Q: How does a nanobody grip a surface where a tryptophan, an isoleucine and prolines lie among charged side chains? It has to cover the greasy parts without leaving buried charges unpaired. That is the problem at this site on YwzG, a putative DNA-binding protein from bacteria.

The target sequence is: MSPQPTTDKNELDEQFDNLRLELRRGVVVLAVLSQMDTARYGYNLIQRLAERGLDVEEGTLYPLLRRLEKQGLLESEWEIGEARPRKYYRISPLGRKVLEALTAEWLHTIEVMHLILYGEKNV

The starting nanobody is: QLQLVESGGGLVQAGGSLRLSCTASGSFGAAGWFRQGPGKEREFVAVIPRDGGRTYYVDSVKGRFTISRDNAKNTLYLQMNSLKSEDTAVYYCAAYDEDSGSFQYWGKGTRVTVSS

Backbone model:
Amino acid sequence: MSPQPTTDKNELDEQFDNLRLELRRGVVVLAVLSQMDTARYGYNLIQRLAERGLDVEEGTLYPLLRRLEKQGLLESEWEIGEARPRKYYRISPLGRKVLEALTAEWLHTIEVMHLILYGEKNV
Amino acid sequence: QLQLVESGGGLVQAGGSLRLSCTASGSFGAAGWFRQGPGKEREFVAVIPRDGGRTYYVDSVKGRFTISRDNAKNTLYLQMNSLKSEDTAVYYCAAYDEDSGSFQYWGKGTRVTVSS
């Protein structure tokens, strides 16, 4: 007796969404640091990343910005002159060094994953 | 929820001084003072980071007002010197919420009246 198919589209979609989040978790730090060569508000960063195809929720982004600042990879300042102050972030000198290293590691990872996924075939 | 209570407002002569206090129900991050004058919108006055580092002020109060904090007492201060009639306002204490990127916690305010 052959088993019935146990996977349907809804179950696949839910499993894929969870795994997609896991896959993307590692790149958000690189993406954030890469956009901070100019001082930016957090909300501007969300919009800028979304325009490039990376959606990051406020509930994820702001705690990350705080952690990166605590680690010394980002610096922040307050902009004064409107009805309320706004907090900007920019990459620190240490953060720039880390960004360079993470970018190289990412490019290496692309090469490694290409080999793993597609391999060189022997004839 | 973080609660903030301002105190120290009152009536003062132009040229005089007042010190405002804001006591929090727990520890807080960056915080500041805002004010709303008669018929005006609420405006920024001063902000201080959690560690008490670089402070920032609206231009109209620079050199006259000093923001400070005592983290052991969960308290924020605003020393106001050389007061002018245009400083008359309700003064609000506010705390910045790093997780939302905005000032989310507000006191009810304390009234400062500067008479000529």
């Amino acid at each position: 007796m052959s088993p019935q198919p146990t996977t349907d589209k809804n179950e696949l979609d839910e499993q894929f969404d969870n795994l997609r989040l896991e896959l993307r978790r590692g790149v958000v730090v690189l993406a954030v640091l890469s956009q901070m060569d100019t001082a930016r508000y957090g909300y501007n960063l969300i919009q800028r990343l979304a325009e490039r195809g990376l959606d990051v929720e406020e509930g994820t982004l702001y705690p990350l910005l705080r952690r990166l600042e605590k680690q010394g990879l980002l610096e922040s300042e307050w902009e004064i002159g409107e009805a309320r102050p706004r907090k900007y972030y920019r990459i620190s000198p240490l953060g720039r060094k880390v960004l360079e290293a993470l970018t190289a590691e990412w490019l290496h990872t692309i090469e490694v994953m290409h080999l793993i996924l597609y391999g060189e075939k022997n004839v | 929820q973080l609660q903030l209570v301002e105190s120290g407002g009152g009536l003062v002569q132009a040229g005089g001084s007042l010190r405002l206090s804001c006591t929090a129900s727990g520890s807080f991050g960056a915080a500041g003072w805002f004010r709303q004058g008669p018929g005006k919108e609420r405006e920024f006055v001063a902000v201080i980071p959690r560690d008490g580092g670089r402070t920032y002020y609206v231009d109209s109060v620079k050199g006259r007002f000093t923001i400070s904090r005592d983290n052991a007492k969960n308290t924020l201060y605003l020393q106001m010197n050389s007061l002018k009639s245009e400083d008359t306002a309700v003064y609000y204490c506010a705390a910045y919420d790093e997780d939302s990127g905005s000032f989310q916690y507000w006191g009810k305010g304390t009234r400062v009246t500067v008479s000529s």

A: Every structure and every effect on binding here is computed from a prediction of the complex, not measured. Residues are numbered sequentially along each chain, not by an antibody scheme. Each candidate carries mutations of the parent sequence, meaning the best binder so far.

Q: The binder's Tyr96 rests against target Trp78 and Lys87. Is Tyr96Asp bad news for binding?

A: Yes, predicted binding falls. The candidate has no reliable placement on the target, but a short carboxylate is probably a poor substitute for a broad ring.

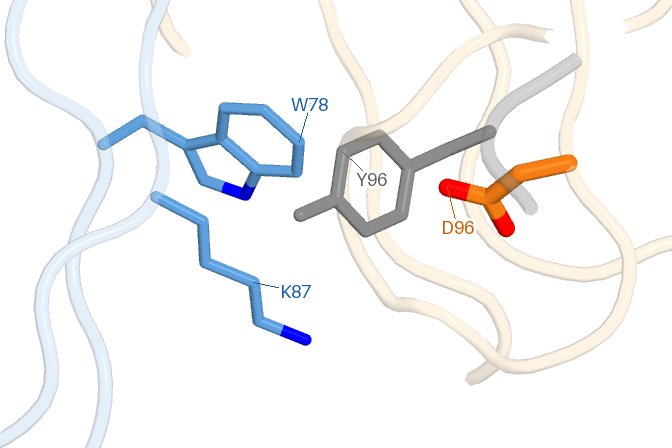
Tyr96Asp overlaid on the parent's pose by target Trp78 and Lys87, with the old side chain gray, the new one orange and target residues blue. These views use one predicted model apiece and draw its polar contacts as dashes; the discussion ignores those that don't recur across predictions.

Q: Binder Glu98 touches target Arg66 and forms a salt bridge with Lys87. Would Glu98Leu leave binding unaffected?

A: No, binding is expected to drop sharply, and the pose becomes uncertain. Leucine cannot pair with lysine, so the lost charge is the likely cause.

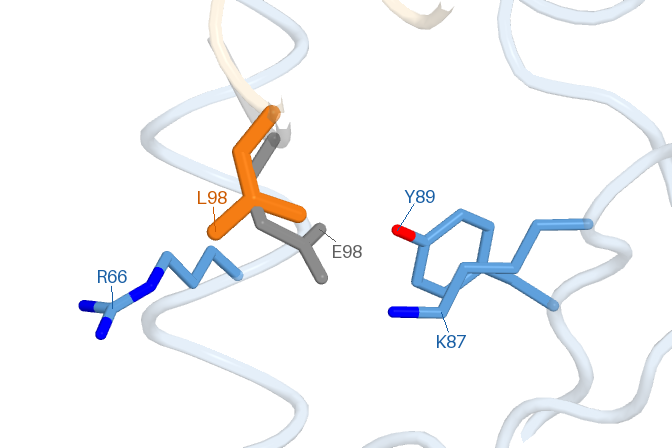
Glu98Leu overlaid on the parent's pose, with target Arg66, Lys87 and Tyr89.

Q: Binder Phe103 lies against target Trp78 and Pro85. Which way does binding move with Phe103Val?

A: Downward, in the prediction. No dependable pose emerges, though valine may be too short to cover the same nonpolar surface.

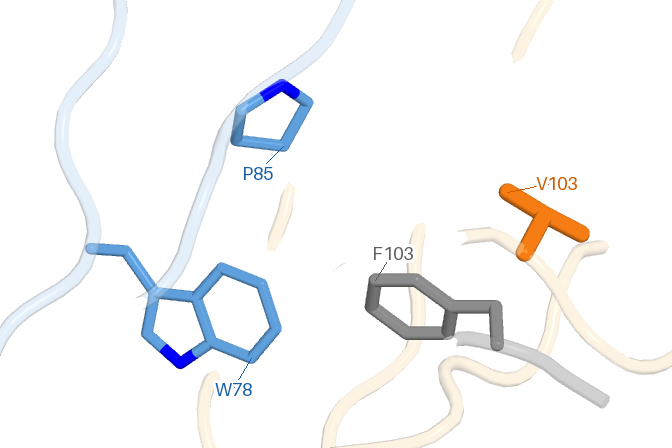
Phe103Val beside target Trp78 and Pro85.

Q: Binder Tyr96 meets target Trp78 and Lys87, Asp99 meets target Pro63, and Gly101 grazes target Tyr62. Are Tyr96Asp, Asp99Phe and Gly101Asp together bad news?

A: Yes, modelled binding weakens, with no trustworthy placement. Tyr96Asp already hurts alone, so this says little about the other two mutations.

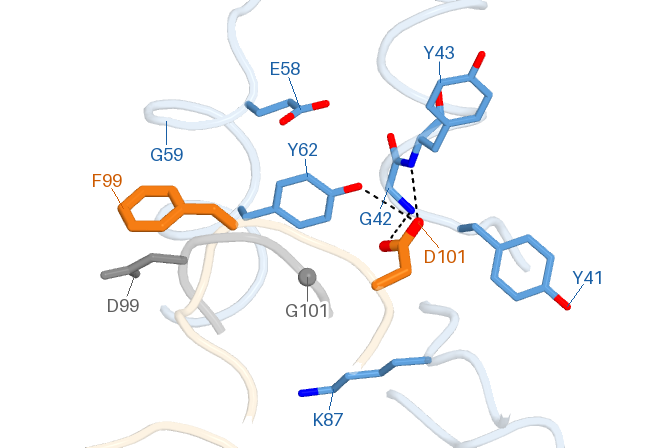
Gly101Asp and Asp99Phe, with target residues including Glu58, Tyr62 and Lys87.

Q: Is it true that Glu98Phe, replacing the acid beside target Arg66 and Lys87, leaves binding unaffected?

A: No, computed binding falls steeply. The new contacts are unresolved, but an aromatic ring apparently cannot make up for the salt bridge.

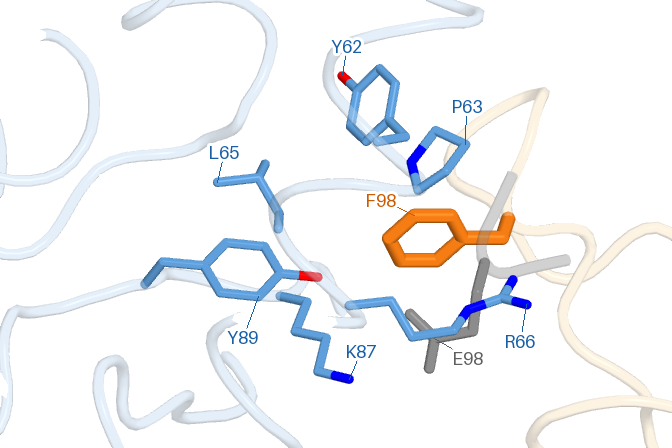
Glu98Phe among target residues including Tyr62, Arg66 and Lys87.

Q: For Phe103Ser, which replaces the ring against target Trp78 and Pro85, what is the direction?

A: Far downward for predicted binding, with no settled pose. Small, polar serine fares worse than valine, which suggests that hydrophobic bulk matters here.

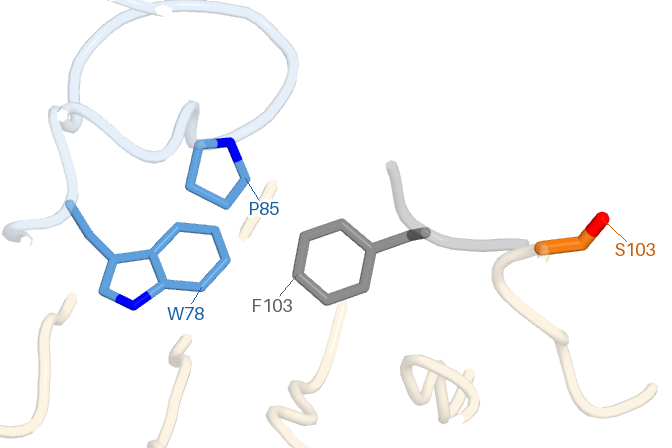
Phe103Ser overlaid on the parent's pose, with target Trp78 and Pro85.

Q: Is Glu98Trp, again at the contact with target Arg66 and Lys87, bad news?

A: Yes, the predicted loss is large, and the binder cannot be placed with confidence. Leucine, phenylalanine and tryptophan all remove the charge, so this basic corner seems to want an acid.

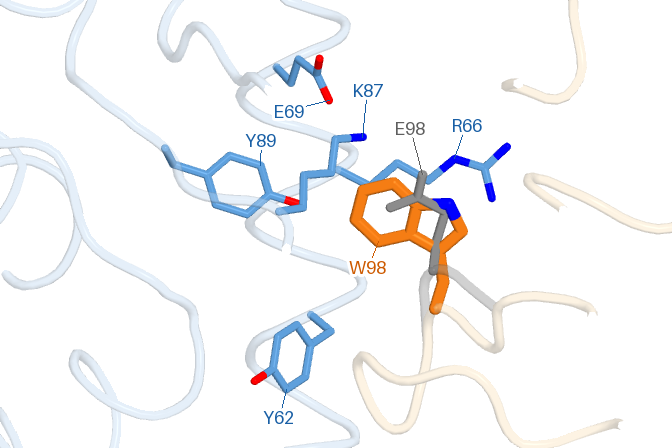
Glu98Trp with target residues including Arg66, Glu69 and Lys87.

Q: Binder Ala30 and Gly101 just brush target Trp78 and Tyr62 respectively, while Tyr96 leans on target Trp78 and Lys87. Would Ala30Val, Tyr96Phe and Gly101Ala leave binding unaffected?

A: No, modelled binding drops a long way. Each change is chemically modest, and without a credible pose there is no telling whether added bulk or the missing hydroxyl is responsible.

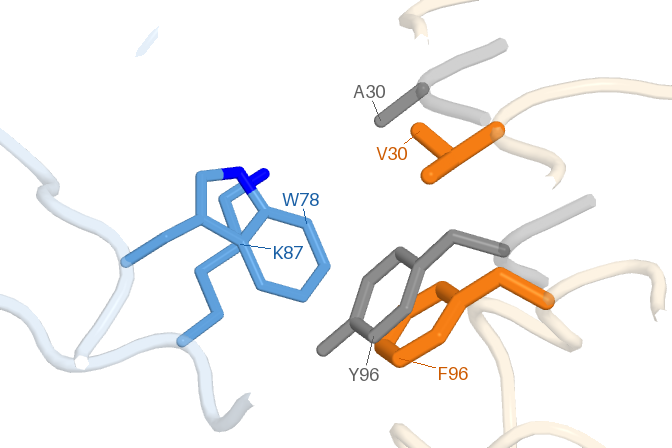
Tyr96Phe and Ala30Val near target Trp78 and Lys87.

Q: Binder Val47 touches target Trp78, Tyr56 touches target Trp78 and Ile80, and Asp99 touches target Pro63. Which way do Val47Leu, Tyr56Ser and Asp99Pro take binding?

A: Neither way: predicted binding is about the same, and the parent sequence stays. The pose shifts, with Leu47 on target Trp78, Ser56 keeping only Ile80, and Pro99 on target Tyr62. Binder Tyr96 gains contact with target Arg86 and a hydrogen bond to the Lys87 backbone, while binder Glu98 trades target Arg66 for a hydrogen bond to Tyr89. Gains and losses may cancel.

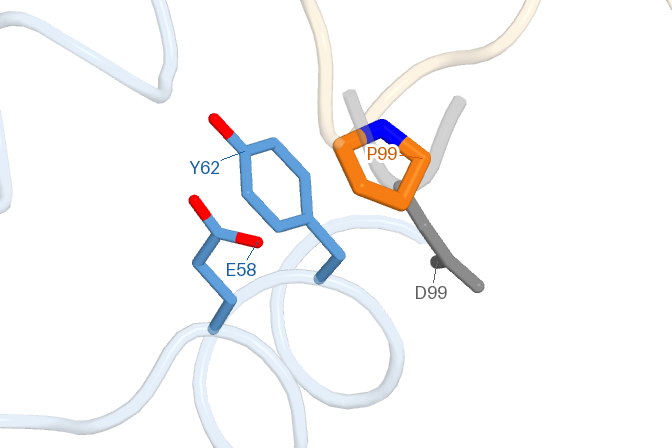
Asp99Pro near target Glu58 and Tyr62, with the old binder overlaid on the new pose.

Q: Is Tyr96Arg, replacing the ring on target Trp78 and Lys87, bad news?

A: Yes, binding is expected to weaken. The geometry is uncertain, but losing the ring probably costs packing, and the target's lysine may also repel arginine.

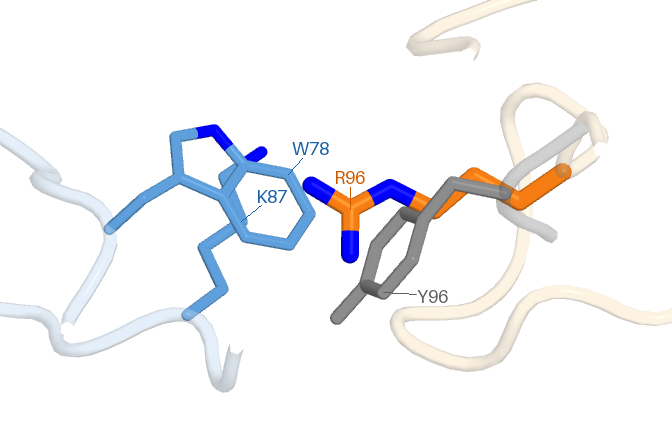
Tyr96Arg overlaid on the parent's pose, with target Trp78 and Lys87.

Q: Binder Ala30 only skims target Trp78. Is it true that Ala30Asp leaves binding unaffected?

A: No, predicted binding rises, and this becomes the parent sequence. Asp30 presses against target Trp78, hydrogen-bonds to it and forms a salt bridge with Lys87. A carboxylate can serve both an indole NH and a lysine, which likely outweighs binder Phe103 losing touch with target Pro85.

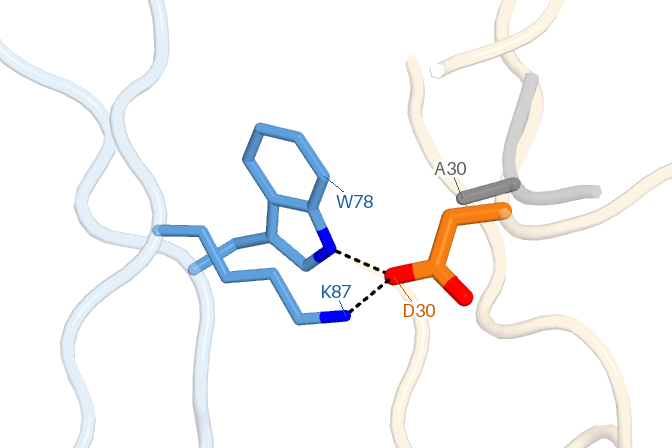
Ala30Asp beside target Trp78 and Lys87.

Q: With Asp30 now bonded to target Trp78 and Lys87, what is the direction for Asp30Trp?

A: Steeply downward, as computed. Trp30 still contacts target Trp78, but the hydrogen bond and salt bridge are gone. Those polar links appear to be worth more here than size.

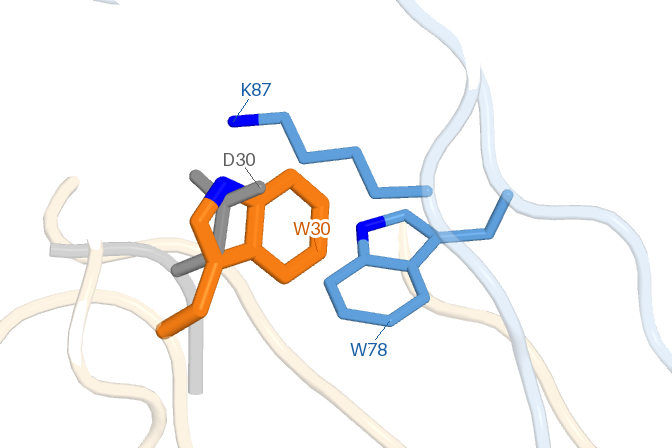
Asp30Trp beside target Trp78 and Lys87.

Q: Binder Tyr96 still sits against target Trp78 and Lys87. Is Tyr96Ala bad news?

A: Yes, predicted binding declines. Ala96 makes no consistent contact, and binder Glu98 loses its salt bridge to target Lys87, although it also escapes the like charge of Glu69. The ring may both supply packing and help hold its neighbours in place.

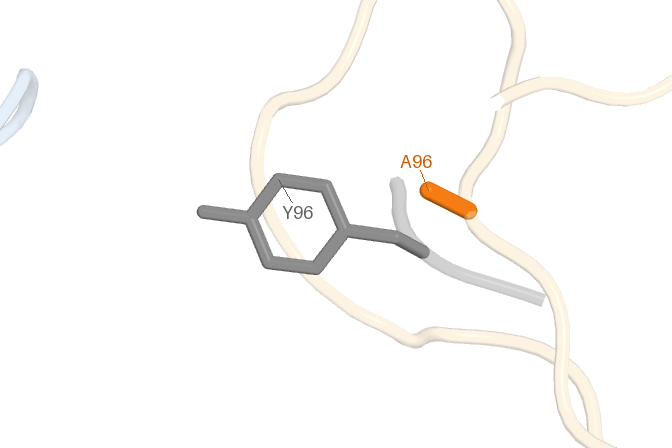
Tyr96Ala, with the old binder overlaid on the new pose and no target residue close enough to draw.

Q: Binder Glu98 touches target Arg66, pairs with Lys87 and lies near Glu69. Would Glu98Asp leave binding unaffected?

A: No, modelled binding improves, so Asp98 joins Asp30 in the parent sequence. It has the same three relationships, so the contacts do not explain the gain. Possibly the shorter acid gives up less flexibility on pairing.

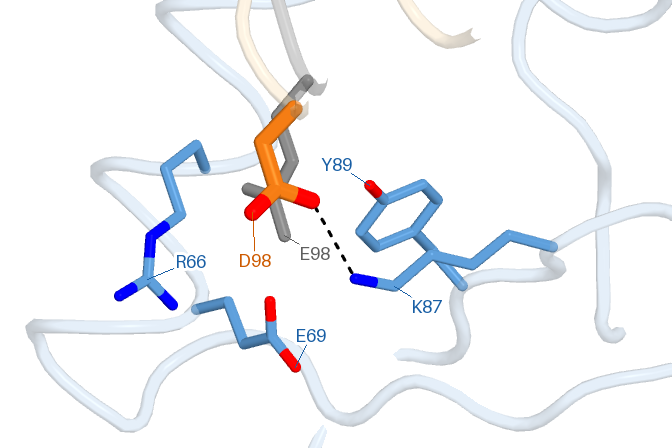
Glu98Asp with target Arg66, Glu69, Lys87 and Tyr89.

Q: Binder Gly101 hardly reaches target Tyr62. Which way does Gly101Arg move binding?

A: Downward, by prediction. Yet Arg101 lies on target Tyr62 and forms a salt bridge with Glu58. Binder Tyr56 gains target Glu77, binder Asp99 exchanges target Pro63 for a salt bridge with Arg66, and binder Arg50 is no longer near that arginine. These mostly attractive changes do not explain the loss; perhaps the loop needs glycine's backbone freedom.

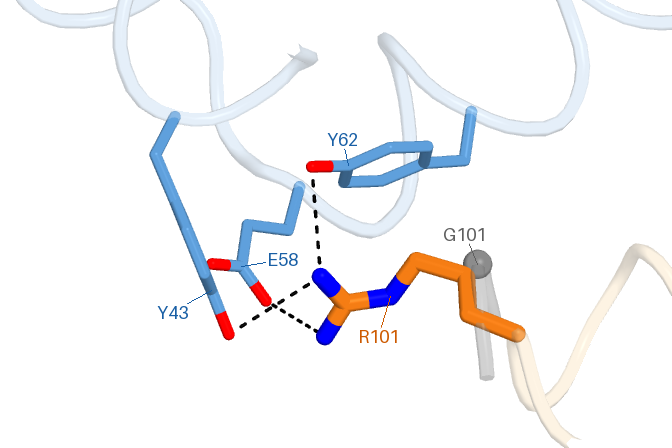
Gly101Arg with target Tyr43, Glu58 and Tyr62.

Q: Binder Asp30 holds target Trp78 and Lys87, Gly101 grazes target Tyr62, and Phe103 rests on target Trp78. Are Asp30Ser, Gly101Ser and Phe103His bad news?

A: Yes, computed binding is much weaker, with no convincing pose. Losing the Asp30 salt bridge is a plausible contributor, but the three effects cannot be separated.

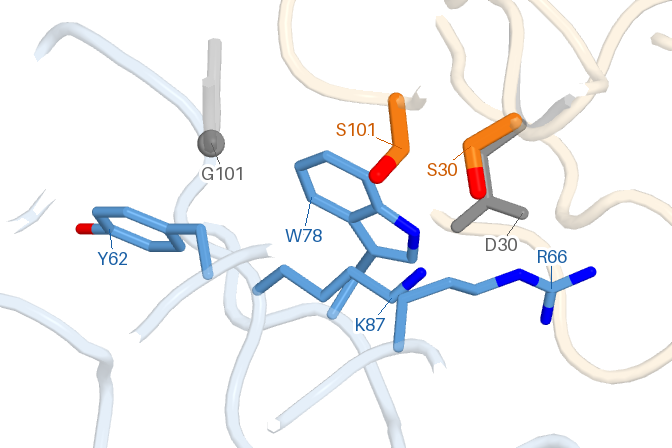
Asp30Ser and Gly101Ser overlaid on the parent's pose, with target Tyr62, Arg66, Trp78 and Lys87.

Q: Binder Pro49 and Arg54 have no lasting contact, and Ser100 just brushes target Tyr62. Would Pro49Ile, Arg54Lys and Ser100Arg leave binding unaffected?

A: No, binding is predicted to rise, and all three enter the parent sequence. Lys54 forms a salt bridge with target Glu77, to which binder Tyr56 now hydrogen-bonds. Ile49 and Arg100 only skim target Trp78 and Tyr62 respectively. Engaging Glu77 may be the reason, though no single mutation can take the credit.

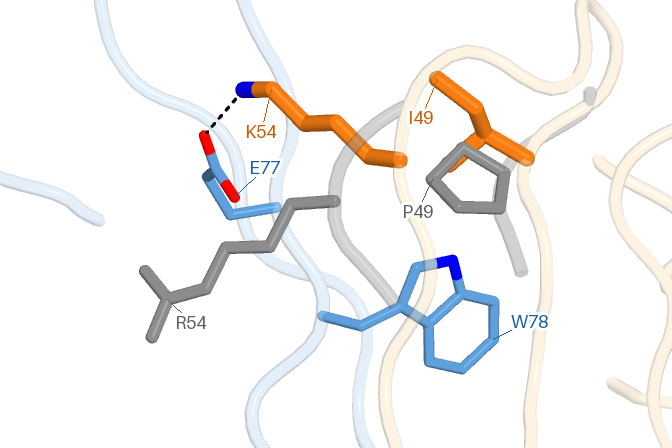
Arg54Lys and Pro49Ile near target Glu77 and Trp78.

Q: Binder Val47 touches target Trp78, Asp98 sits among target Arg66, Glu69 and Lys87, and Gly101 grazes target Tyr62. What is the direction for Val47Asp, Asp98Trp and Gly101Gln?

A: Sharply downward in the prediction, leaving the placement in doubt. Tryptophan at 98 is already costly alone in the starting binder, and a charge at the nonpolar position 47 may add to the damage.

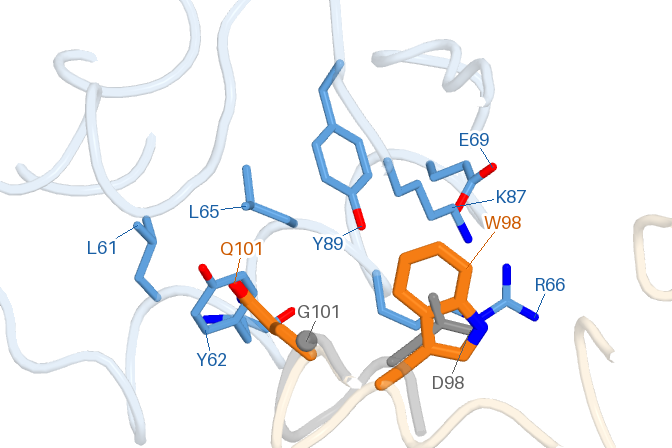
Asp98Trp and Gly101Gln overlaid on the parent's pose, with target residues including Tyr62, Arg66 and Lys87.

Q: Binder Lys54 and Tyr56 both bond to target Glu77, Tyr56 also covers target Trp78 and Ile80, and Gly101 skims target Tyr62. Are Lys54Phe, Tyr56Trp and Gly101Leu bad news?

A: Yes, expected binding falls heavily, and no reliable pose remains. Replacing both partners of Glu77 could explain it, as could crowding or the loss of glycine.

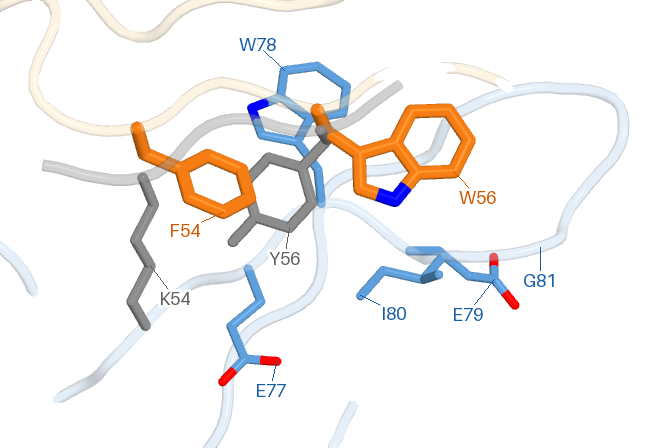
Tyr56Trp and Lys54Phe with target residues including Glu77, Trp78 and Ile80.

Q: Which candidate is best overall?

A: The one carrying Ala30Asp, Pro49Ile, Arg54Lys, Glu98Asp and Ser100Arg. Its predicted binding is far better than the starting nanobody's, although confidence in the interface is only moderate.

Its sequence is: QLQLVESGGGLVQAGGSLRLSCTASGSFGDAGWFRQGPGKEREFVAVIIRDGGKTYYVDSVKGRFTISRDNAKNTLYLQMNSLKSEDTAVYYCAAYDDDRGSFQYWGKGTRVTVSS

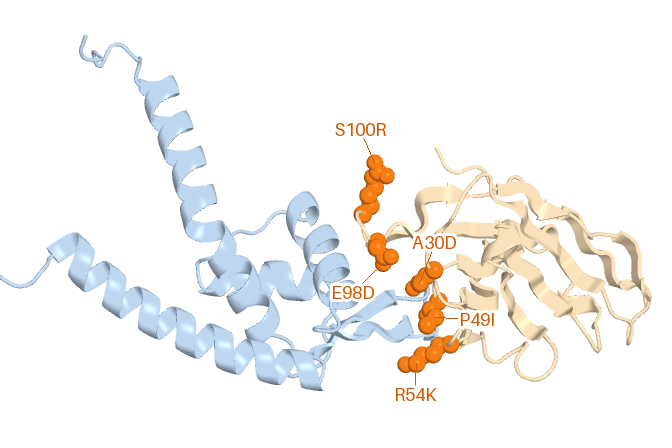
The whole final complex, with the target pale blue, the binder pale orange and side chains that differ from the start as orange spheres.

Q: What does this target want from a binder?

A: The predictions favor a hydrophobic cover with well-matched charges around it. Binder Val47, Tyr56, Tyr96 and Phe103 surround target Trp78, while binder Phe34 and Phe44, never varied here, cover the target's Ile80 and Pro85 patch. The case for rings is clearest at 96 and 103; positions 47, 56 and 99 tolerate at least one joint change.

For the charges, they favor aspartates at binder positions 30 and 98, both paired with target Lys87, the first also hydrogen-bonded to Trp78. Lysine at 54 and tyrosine at 56 appear to suit target Glu77, though that evidence comes from combined mutations.

They argue against hydrophobic replacements for either acid, small or charged residues at 96, and small residues at 103. Glycine is the safest choice at 101, where arginine adds contacts and still lowers predicted binding.